The target is the ubiquitin-like-conjugating enzyme ATG10 from Drosophila.

Target sequence: MGDLSWNEFLSQAKQFYEISQELGDAWILQEKDSNPPNTFLKISQKIKNQKDLVNVEYHVVYSVSYQVPMLFLQAHRSDGSLLDLDAVWQLFMPETNSEDLYQILTQMDHPVLFRPFMALHPCRTAEVLKQFGEPSKNQVLTFISLYGPKVQLHLQNAYGLATKYT

Starting nanobody, numbered sequentially along the chain: QVQLVESGGGLVRPGGSLRLSCAASGSISFSTLFGWYRQAPGKQRELVARILNEILIEYADSVKGRFTISRDNAKNAVYLQMNSLKPEDTAVYYCNAADIDDPEADYWGQGTQVTVSS

Here is the predicted structure of the unmutated complex.
């Protein structure tokens, strides 16, 4: 199956975080004091946008309604101002028609923080994950490697080697 | 539309090596999933290896540790390095391209013969 339970997501997010610690990158496993689902993966990076250096914060969050991981983000300019949806579209998808963009990247409520973030639309995520989904493989890692590049989030290639040896 | 052309097949002794190449053209993107499949006479076609990117690579159990798939996006080429070949690897090998975002996009090459015998 391409969908995940909360417990499967949590276990796999923890495994991903352990690999991240071994590789020395900056992923964080964020746990909130609320009832589950209350845990997500977080990382920030700076992306050059014309003359500015934009800070993009990415969250990999479990969606109860879709039963898959989802990728949420917020982006801030160097002056601290938040990029709106049009600016995020220009940053990541400058060649995409605006009519198609709502099907790909749109504003949604964050399932843990309960406030608006930008999110990759989860359409067909379960079907896509099923294509790579032996139960022993980490589907959180698979999700990030499939969908992260759409928003310039690239995992180190060493993540692929780590999963092959575990 | 995607066109796929395989090359590099041939005859080799057990324990030998071959490198298959697949040249791809047409509507190729980072969502294009490339694969190598094989079919021996009288058997069903089976997955050998497939690749989306350097992290998302899958091998059939029978070839793990012996075969390596790789992808060169600049050349739109996919390779299958086959080491420690066995007679059981004898088959026609097919290159496949599918699209993760479009389940109807599924393209096949014409195949290249690999024969492993003494």
């Amino acid at each position: 199956m391409g969908d995940l339970s909360w417990n499967e997501f949590l276990s796999q997010a923890k495994q991903f975080y352990e690999i991240s610690q071994e590789l020395g990158d900056a992923w964080i496993l964020q746990e909130k004091d609320s009832n589950p689902p209350n845990t997500f993966l977080k990382i920030s990076q700076k992306i050059k946008n014309q003359k500015d250096l934009v800070n993009v914060e990415y969250h990999v969050v479990y969606s109860v309604s879709y039963q898959v991981p989802m990728l949420f983000l917020q982006a801030h300019r160097s002056d601290g101002s938040l990029l709106d949806l049009d600016a995020v579209w220009q940053l990541f998808m400058p060649e995409t028609n605006s009519e198609d963009l709502y099907q790909i990247l749109t504003q949604m409520d964050h399932p843990v923080l309960f406030r608006p973030f930008m999110a990759l639309h989860p359409c067909r995520t379960a079907e896509v994950l099923k294509q790579f989904g032996e139960p022993s493989k980490n589907q959180v890692l698979t999700f990030i490697s499939l969908y992260g590049p759409k928003v310039q989030l690239h995992l180190q290639n060493a993540y692929g080697l780590a999963t092959k040896y575990t | 539309q995607v066109q796929l052309v395989e090359s590099g097949g041939g005859l080799v002794r057990p324990g030998g090596s071959l490198r298959l190449s697949c040249a791809a053209s047409g509507s190729i993107s980072f969502s294009t999933l490339f694969g190598w499949y094989r079919q021996a006479p009288g058997k069903q076609r089976e997955l050998v290896a497939r690749i989306l990117n350097e992290i998302l690579i899958e091998y059939a159990d029978s070839v793990k540790g012996r075969f390596t798939i790789s992808r060169d996006n600049a050349k739109n080429a996919v390779y299958l390095q086959m080491n420690s070949l066995k007679p059981e690897d004898t088959a026609v090998y097919y290159c496949n391209a599918a699209d993760i975002d479009d389940p109807e996009a599924d393209y096949w090459g014409q195949g290249t013969q690999v024969t492993v015998s003494s």

Every structure and binding effect described here is computed rather than measured.

What does the replacement L52→R do to the starting design, whose CDR2 leucine rests against the target's L146? It is predicted to be severely damaging. No reliable pose emerges, probably because a long, charged arginine fits poorly against a hydrophobic surface.

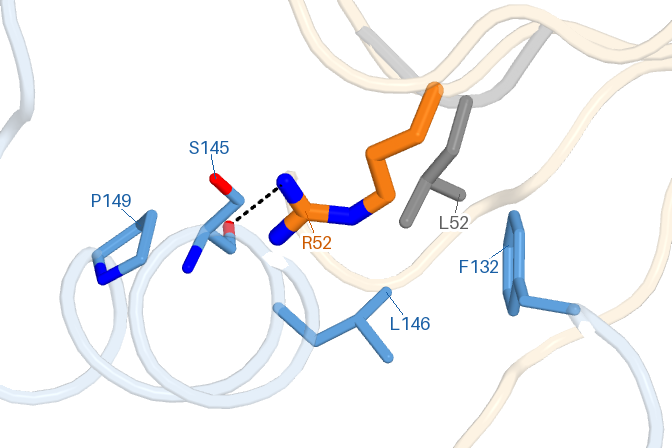
L52→R near target F132, S145, L146 and P149, with the old side chain gray, the new one orange and target residues blue. Here and below, any dashes link polar atoms that lie close in one sampled model; some don't hold up in repeat predictions, and the text doesn't count them.

How does I55→E fare, at a CDR2 position nestled among the target's L141, S145, L155 and G160? Predicted affinity falls sharply, and the nanobody cannot be placed with confidence. Burying a carboxylate in this largely nonpolar pocket is likely to be costly.

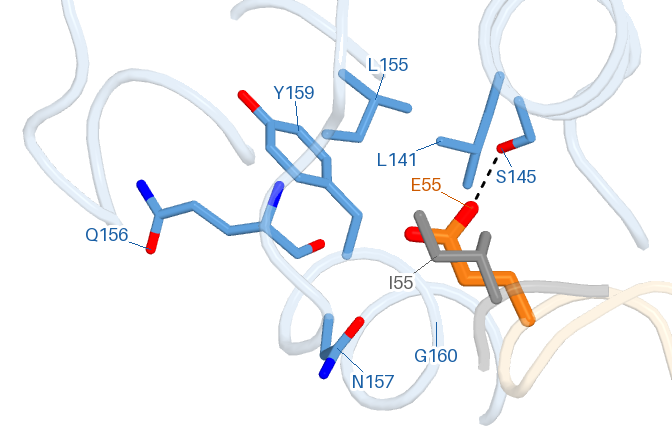
I55→E near target L141, S145, L155 and G160.

What about I55→V/I100→S, which alters that pocket residue along with a CDR3 isoleucine touching the target's V128 and F132? The pair is predicted to weaken binding, and the pose becomes uncertain. Both replacements remove hydrophobic surface, but this round cannot separate their effects.

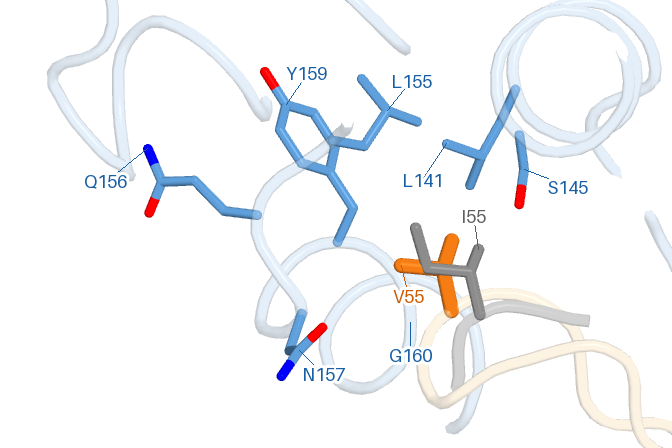
I55→V near target L141, S145, L155 and G160.

What happens with R50→P, where the CDR2 arginine hydrogen-bonds to the backbone of the target's Q131? The change is predicted to impair binding, leaving no dependable pose. Proline cannot donate that bond and may also distort the strand leading into the loop.

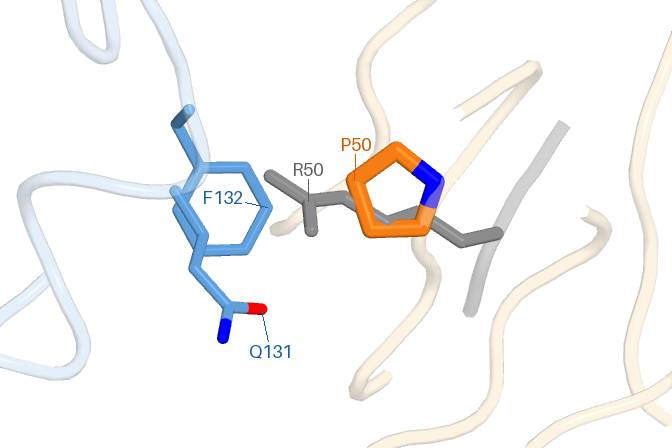
R50→P beside target Q131 and F132.

How does the binder respond to L52→A, shortening the leucine that meets the target's L146? Predicted affinity rises, and this variant becomes the current lead. A52 now touches the target's F132, as does the binder's R50, while I100 loses that contact and I55 reaches the target's N157. Given the arginine result, a small side chain seems to let CDR2 settle more comfortably.

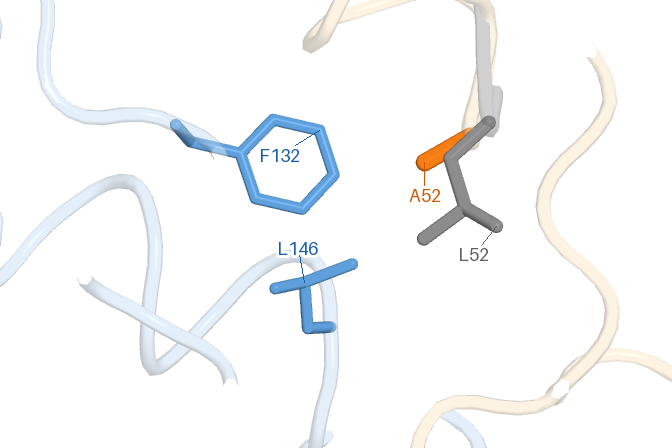
L52→A beside target F132 and L146.

Where does E54→N/I55→W/L56→Y/E58→W take the current lead? Beforehand, E54 touches the target's N157, I55 fills its pocket, L56 lies against the target's T142, S145 and L146, and E58 sits near the target's like-charged E134. The modelled interface deteriorates badly, with no trustworthy pose. The added aromatic rings may overcrowd CDR2, though no single replacement can be blamed.

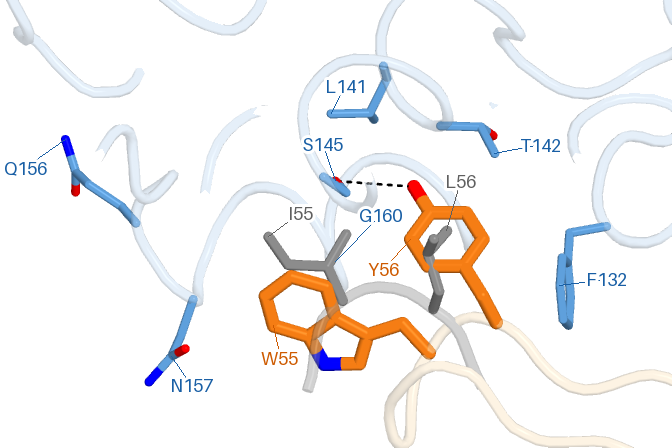
I55→W and L56→Y near target F132, L141, T142 and S145.

And F30→Y/I55→V/L56→G/D102→E? Besides the same pair of CDR2 residues, this round changes F30 in CDR1, which leans on the target's P149, and D102, which grazes the target's R124. It is predicted to weaken binding greatly, and the placement is unresolved. Glycine might loosen the loop, but the cause could lie with any of these replacements.

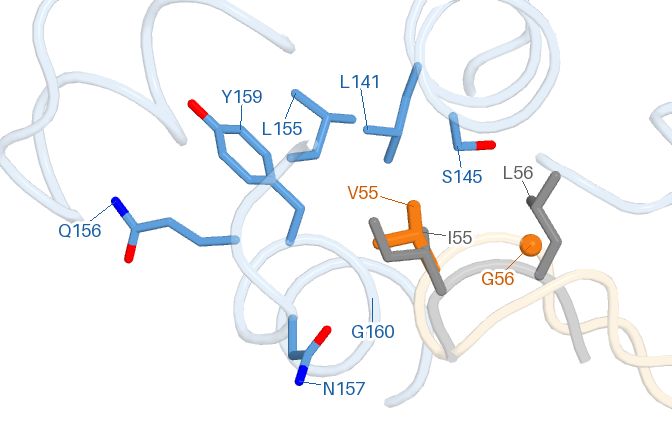
I55→V and L56→G near target L141, S145, L155 and N157.

What follows from L33→E/N53→E/Y59→K/D102→W? L33 contacts the target's F132, N53 hydrogen-bonds to the backbone of the target's S145, Y59 has no lasting partner, and D102 brushes the target's R124. Predicted affinity falls steeply, without a credible pose. Plausible culprits are a charge beside the phenylalanine ring and the loss of asparagine's hydrogen-bond donor, although neither is tested alone.

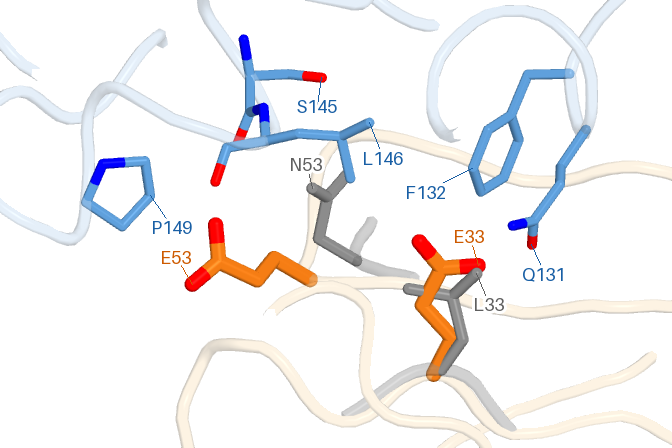
N53→E and L33→E, laid onto the earlier design's pose, near target Q131, F132 and S145.

Consider E58→Y/D101→E: what happens when one acid near the target's E134 is removed and another, salt-bridged to the target's K150, is lengthened? The combination is predicted to be damaging. Y58 finds no stable contact, and E101 only skims the target's R124, Y147 and K150. Losing the salt bridge with nothing in return may outweigh any relief from repulsion.

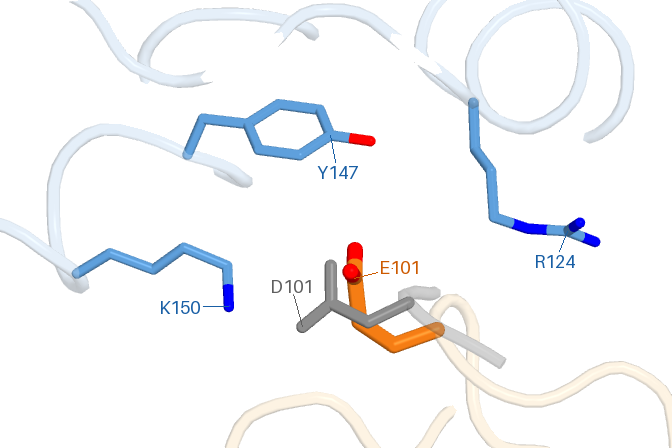
D101→E near target R124, Y147 and K150.

How about F30→I/E58→L, changing the residues beside the target's P149 and E134, respectively? The modelled interface improves, and both replacements enter the current lead. I30 touches the target's P149 and K150, while L58 meets the target's P135. Trading charge repulsion for a nonpolar contact is a reasonable explanation, but either replacement could be responsible.

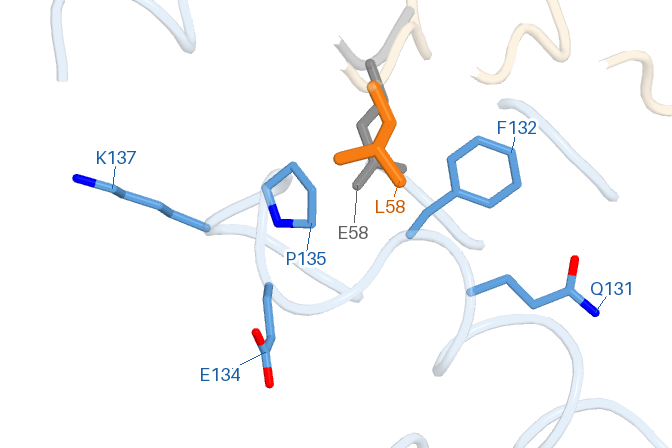
E58→L near target F132, E134 and P135.

What does I55→H bring, with the isoleucine now touching the target's S145, L155, N157, Y159 and G160? It is predicted to impair binding. Of those partners histidine keeps only N157, and the binder's E54 loses a hydrogen bond to that same residue. A flat, polar ring apparently fills the pocket less well than an aliphatic branch.

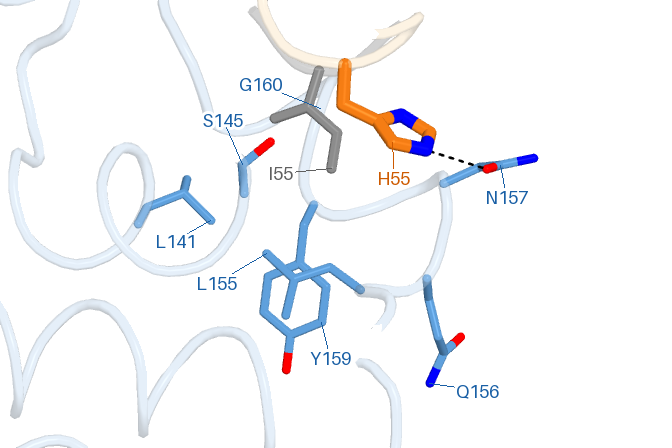
I55→H near target S145, L155, N157 and G160.

What comes of L56→A, where the leucine spans the target's F132, T142, S145 and L146? It is predicted to strengthen binding markedly, and the variant takes over as the current lead. Alanine retains only F132 and L146, but the binder's I57 gains a backbone hydrogen bond to the target's K137. R50 also settles against the target's Q131, and I55 exchanges the target's N157 for L141. The leucine may have been holding the loop away from the surface.

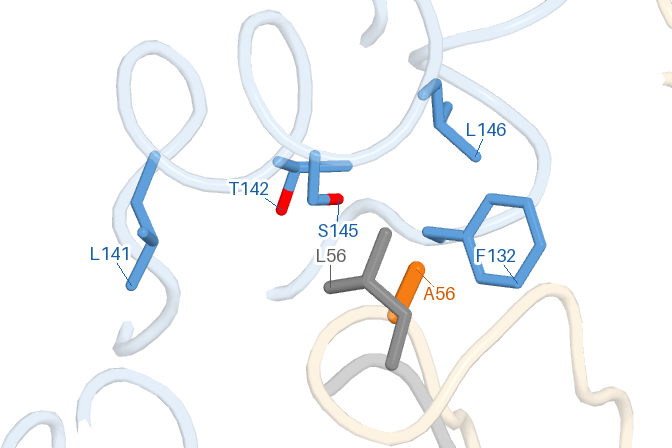
L56→A near target F132, T142, S145 and L146.

What is the effect of D101→F, which puts a ring in place of the salt bridge to the target's K150? It is predicted to be tolerated, with essentially no change, so the current lead stays. F101 lies against the target's I104, Y147 and K150. Meanwhile N53 loses its bond to the target's S145, and I55 and I100 let go of the target's G160 and K150, respectively. Gains and losses seem to cancel.

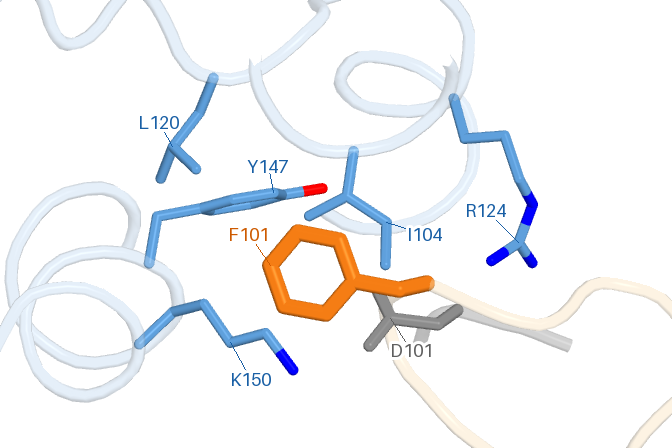
D101→F near target I104, Y147 and K150.

How does I55→R/I100→V turn out? I55 occupies its usual pocket, while I100 touches the target's V128, Y147 and K150 and makes a backbone hydrogen bond to the target's R124. Predicted affinity falls a long way, and no convincing pose remains. Arginine is the likelier cause, given how glutamate and histidine fare there, but the valine is not tested separately.

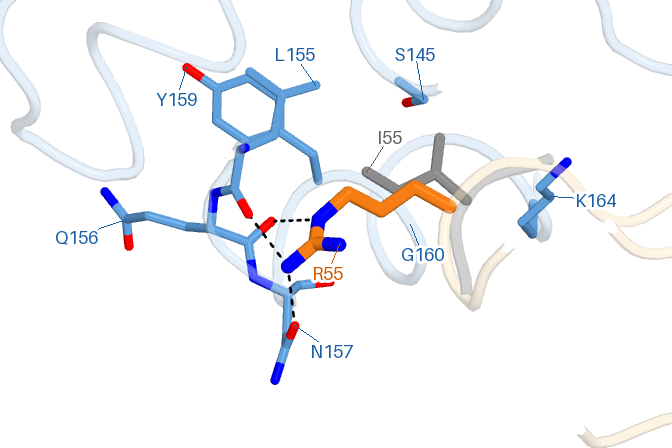
I55→R near target S145, L155, N157 and Y159.

What of I30→S/L33→Y/I57→T/D101→F, whose old residues engage the target's P149 and K150, F132, K137, and K150, in that order? This set is predicted to be advantageous and becomes the current lead. S30 keeps only glancing contact, Y33 rests on F132, and T57 preserves the backbone bond to K137. F101 again meets the target's I104, Y147 and K150, while I100 leaves K150. Since F101 alone is neutral, the gain presumably involves the others, perhaps through aromatic packing by Y33, but the contacts do not settle it.

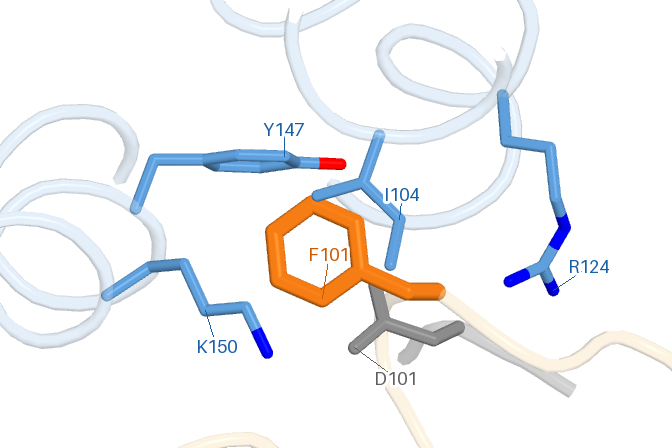
D101→F near target I104, R124, Y147 and K150.

What does A56→Y/L58→I do, with A56 against the target's F132 and L146, and L58 against the target's F132 and E134? The modelled interface deteriorates drastically. I58 keeps the same partners, and Y56 adds the target's T142 and S145, hydrogen-bonding to T142. Y33 and I100 gain bonds to the target's Q131 and Y147, respectively. Yet R50 loses a bond to Q131, and I55 pulls away from the target's L141 and S145. The tyrosine probably wedges the loop out of position, though the isoleucine may contribute.

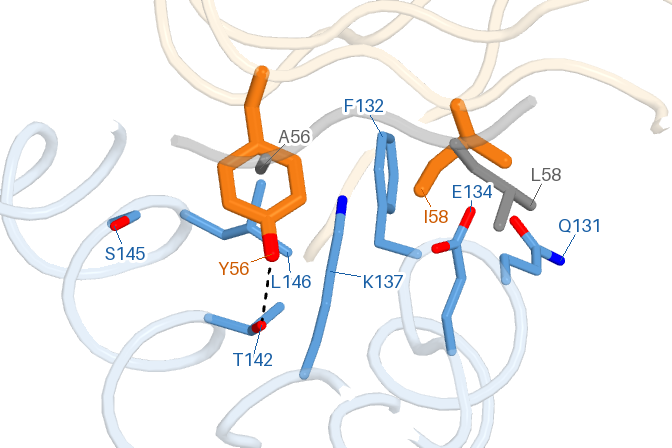
A56→Y and L58→I near target F132, E134, T142 and L146.

And I55→V on its own, where isoleucine contacts the target's L141, S145 and L155? Predicted affinity holds about level, and the current lead is unchanged. Valine keeps L141 and S145 and touches the target's Y159 instead of L155, while L58 slips off the target's F132. This hints that the earlier losses involving V55 come from the accompanying replacements, although the surrounding sequence differs.

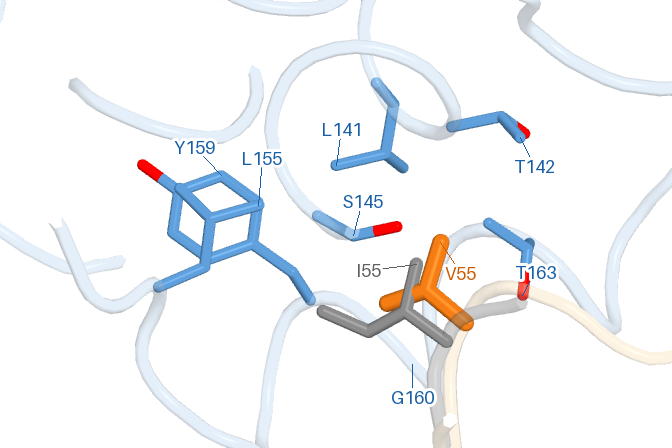
I55→V near target L141, S145, L155 and Y159.

The best design overall carries I30→S/L33→Y/L52→A/L56→A/I57→T/E58→L/D101→F. It has a confidently modelled interface and is predicted to bind far better than the starting nanobody.

Final sequence: QVQLVESGGGLVRPGGSLRLSCAASGSISSSTYFGWYRQAPGKQRELVARIANEIATLYADSVKGRFTISRDNAKNAVYLQMNSLKPEDTAVYYCNAADIFDPEADYWGQGTQVTVSS

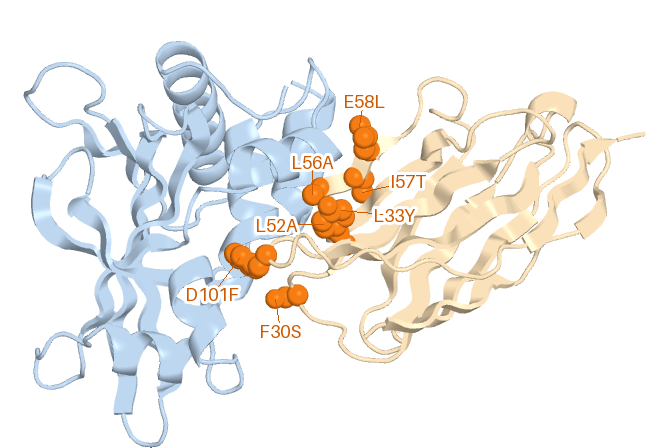
The whole final complex, with the target pale blue, the binder pale orange and side chains that differ from the start as orange spheres.

So what does this target want? The predictions favor a compact CDR2 against its F132 and L146, with alanine at binder positions 52 and 56, the only replacements that help when made alone. Position 55 suits isoleucine or valine in the pocket by the target's L141 and S145. Binder Y33 and L58 add packing on F132, while R50, N53 and the T57 backbone hydrogen-bond to the target's Q131, S145 and K137, and framework K64 forms a salt bridge with the target's E134.

In CDR3, the modelled interface has a hydrophobic I100 against the target's V128, L146 and Y147, with the D99 and I100 backbones bonding to the target's R124. Position 101 accepts either aspartate for a salt bridge or phenylalanine for packing.

The predictions argue against arginine at binder position 52, charged or polar side chains at 55, and proline at 50, and less firmly against bulky rings at 55 or 56 and an acid at 58. On this surface, they favor side chains that let the whole loop sit close over those that collect extra contacts for themselves.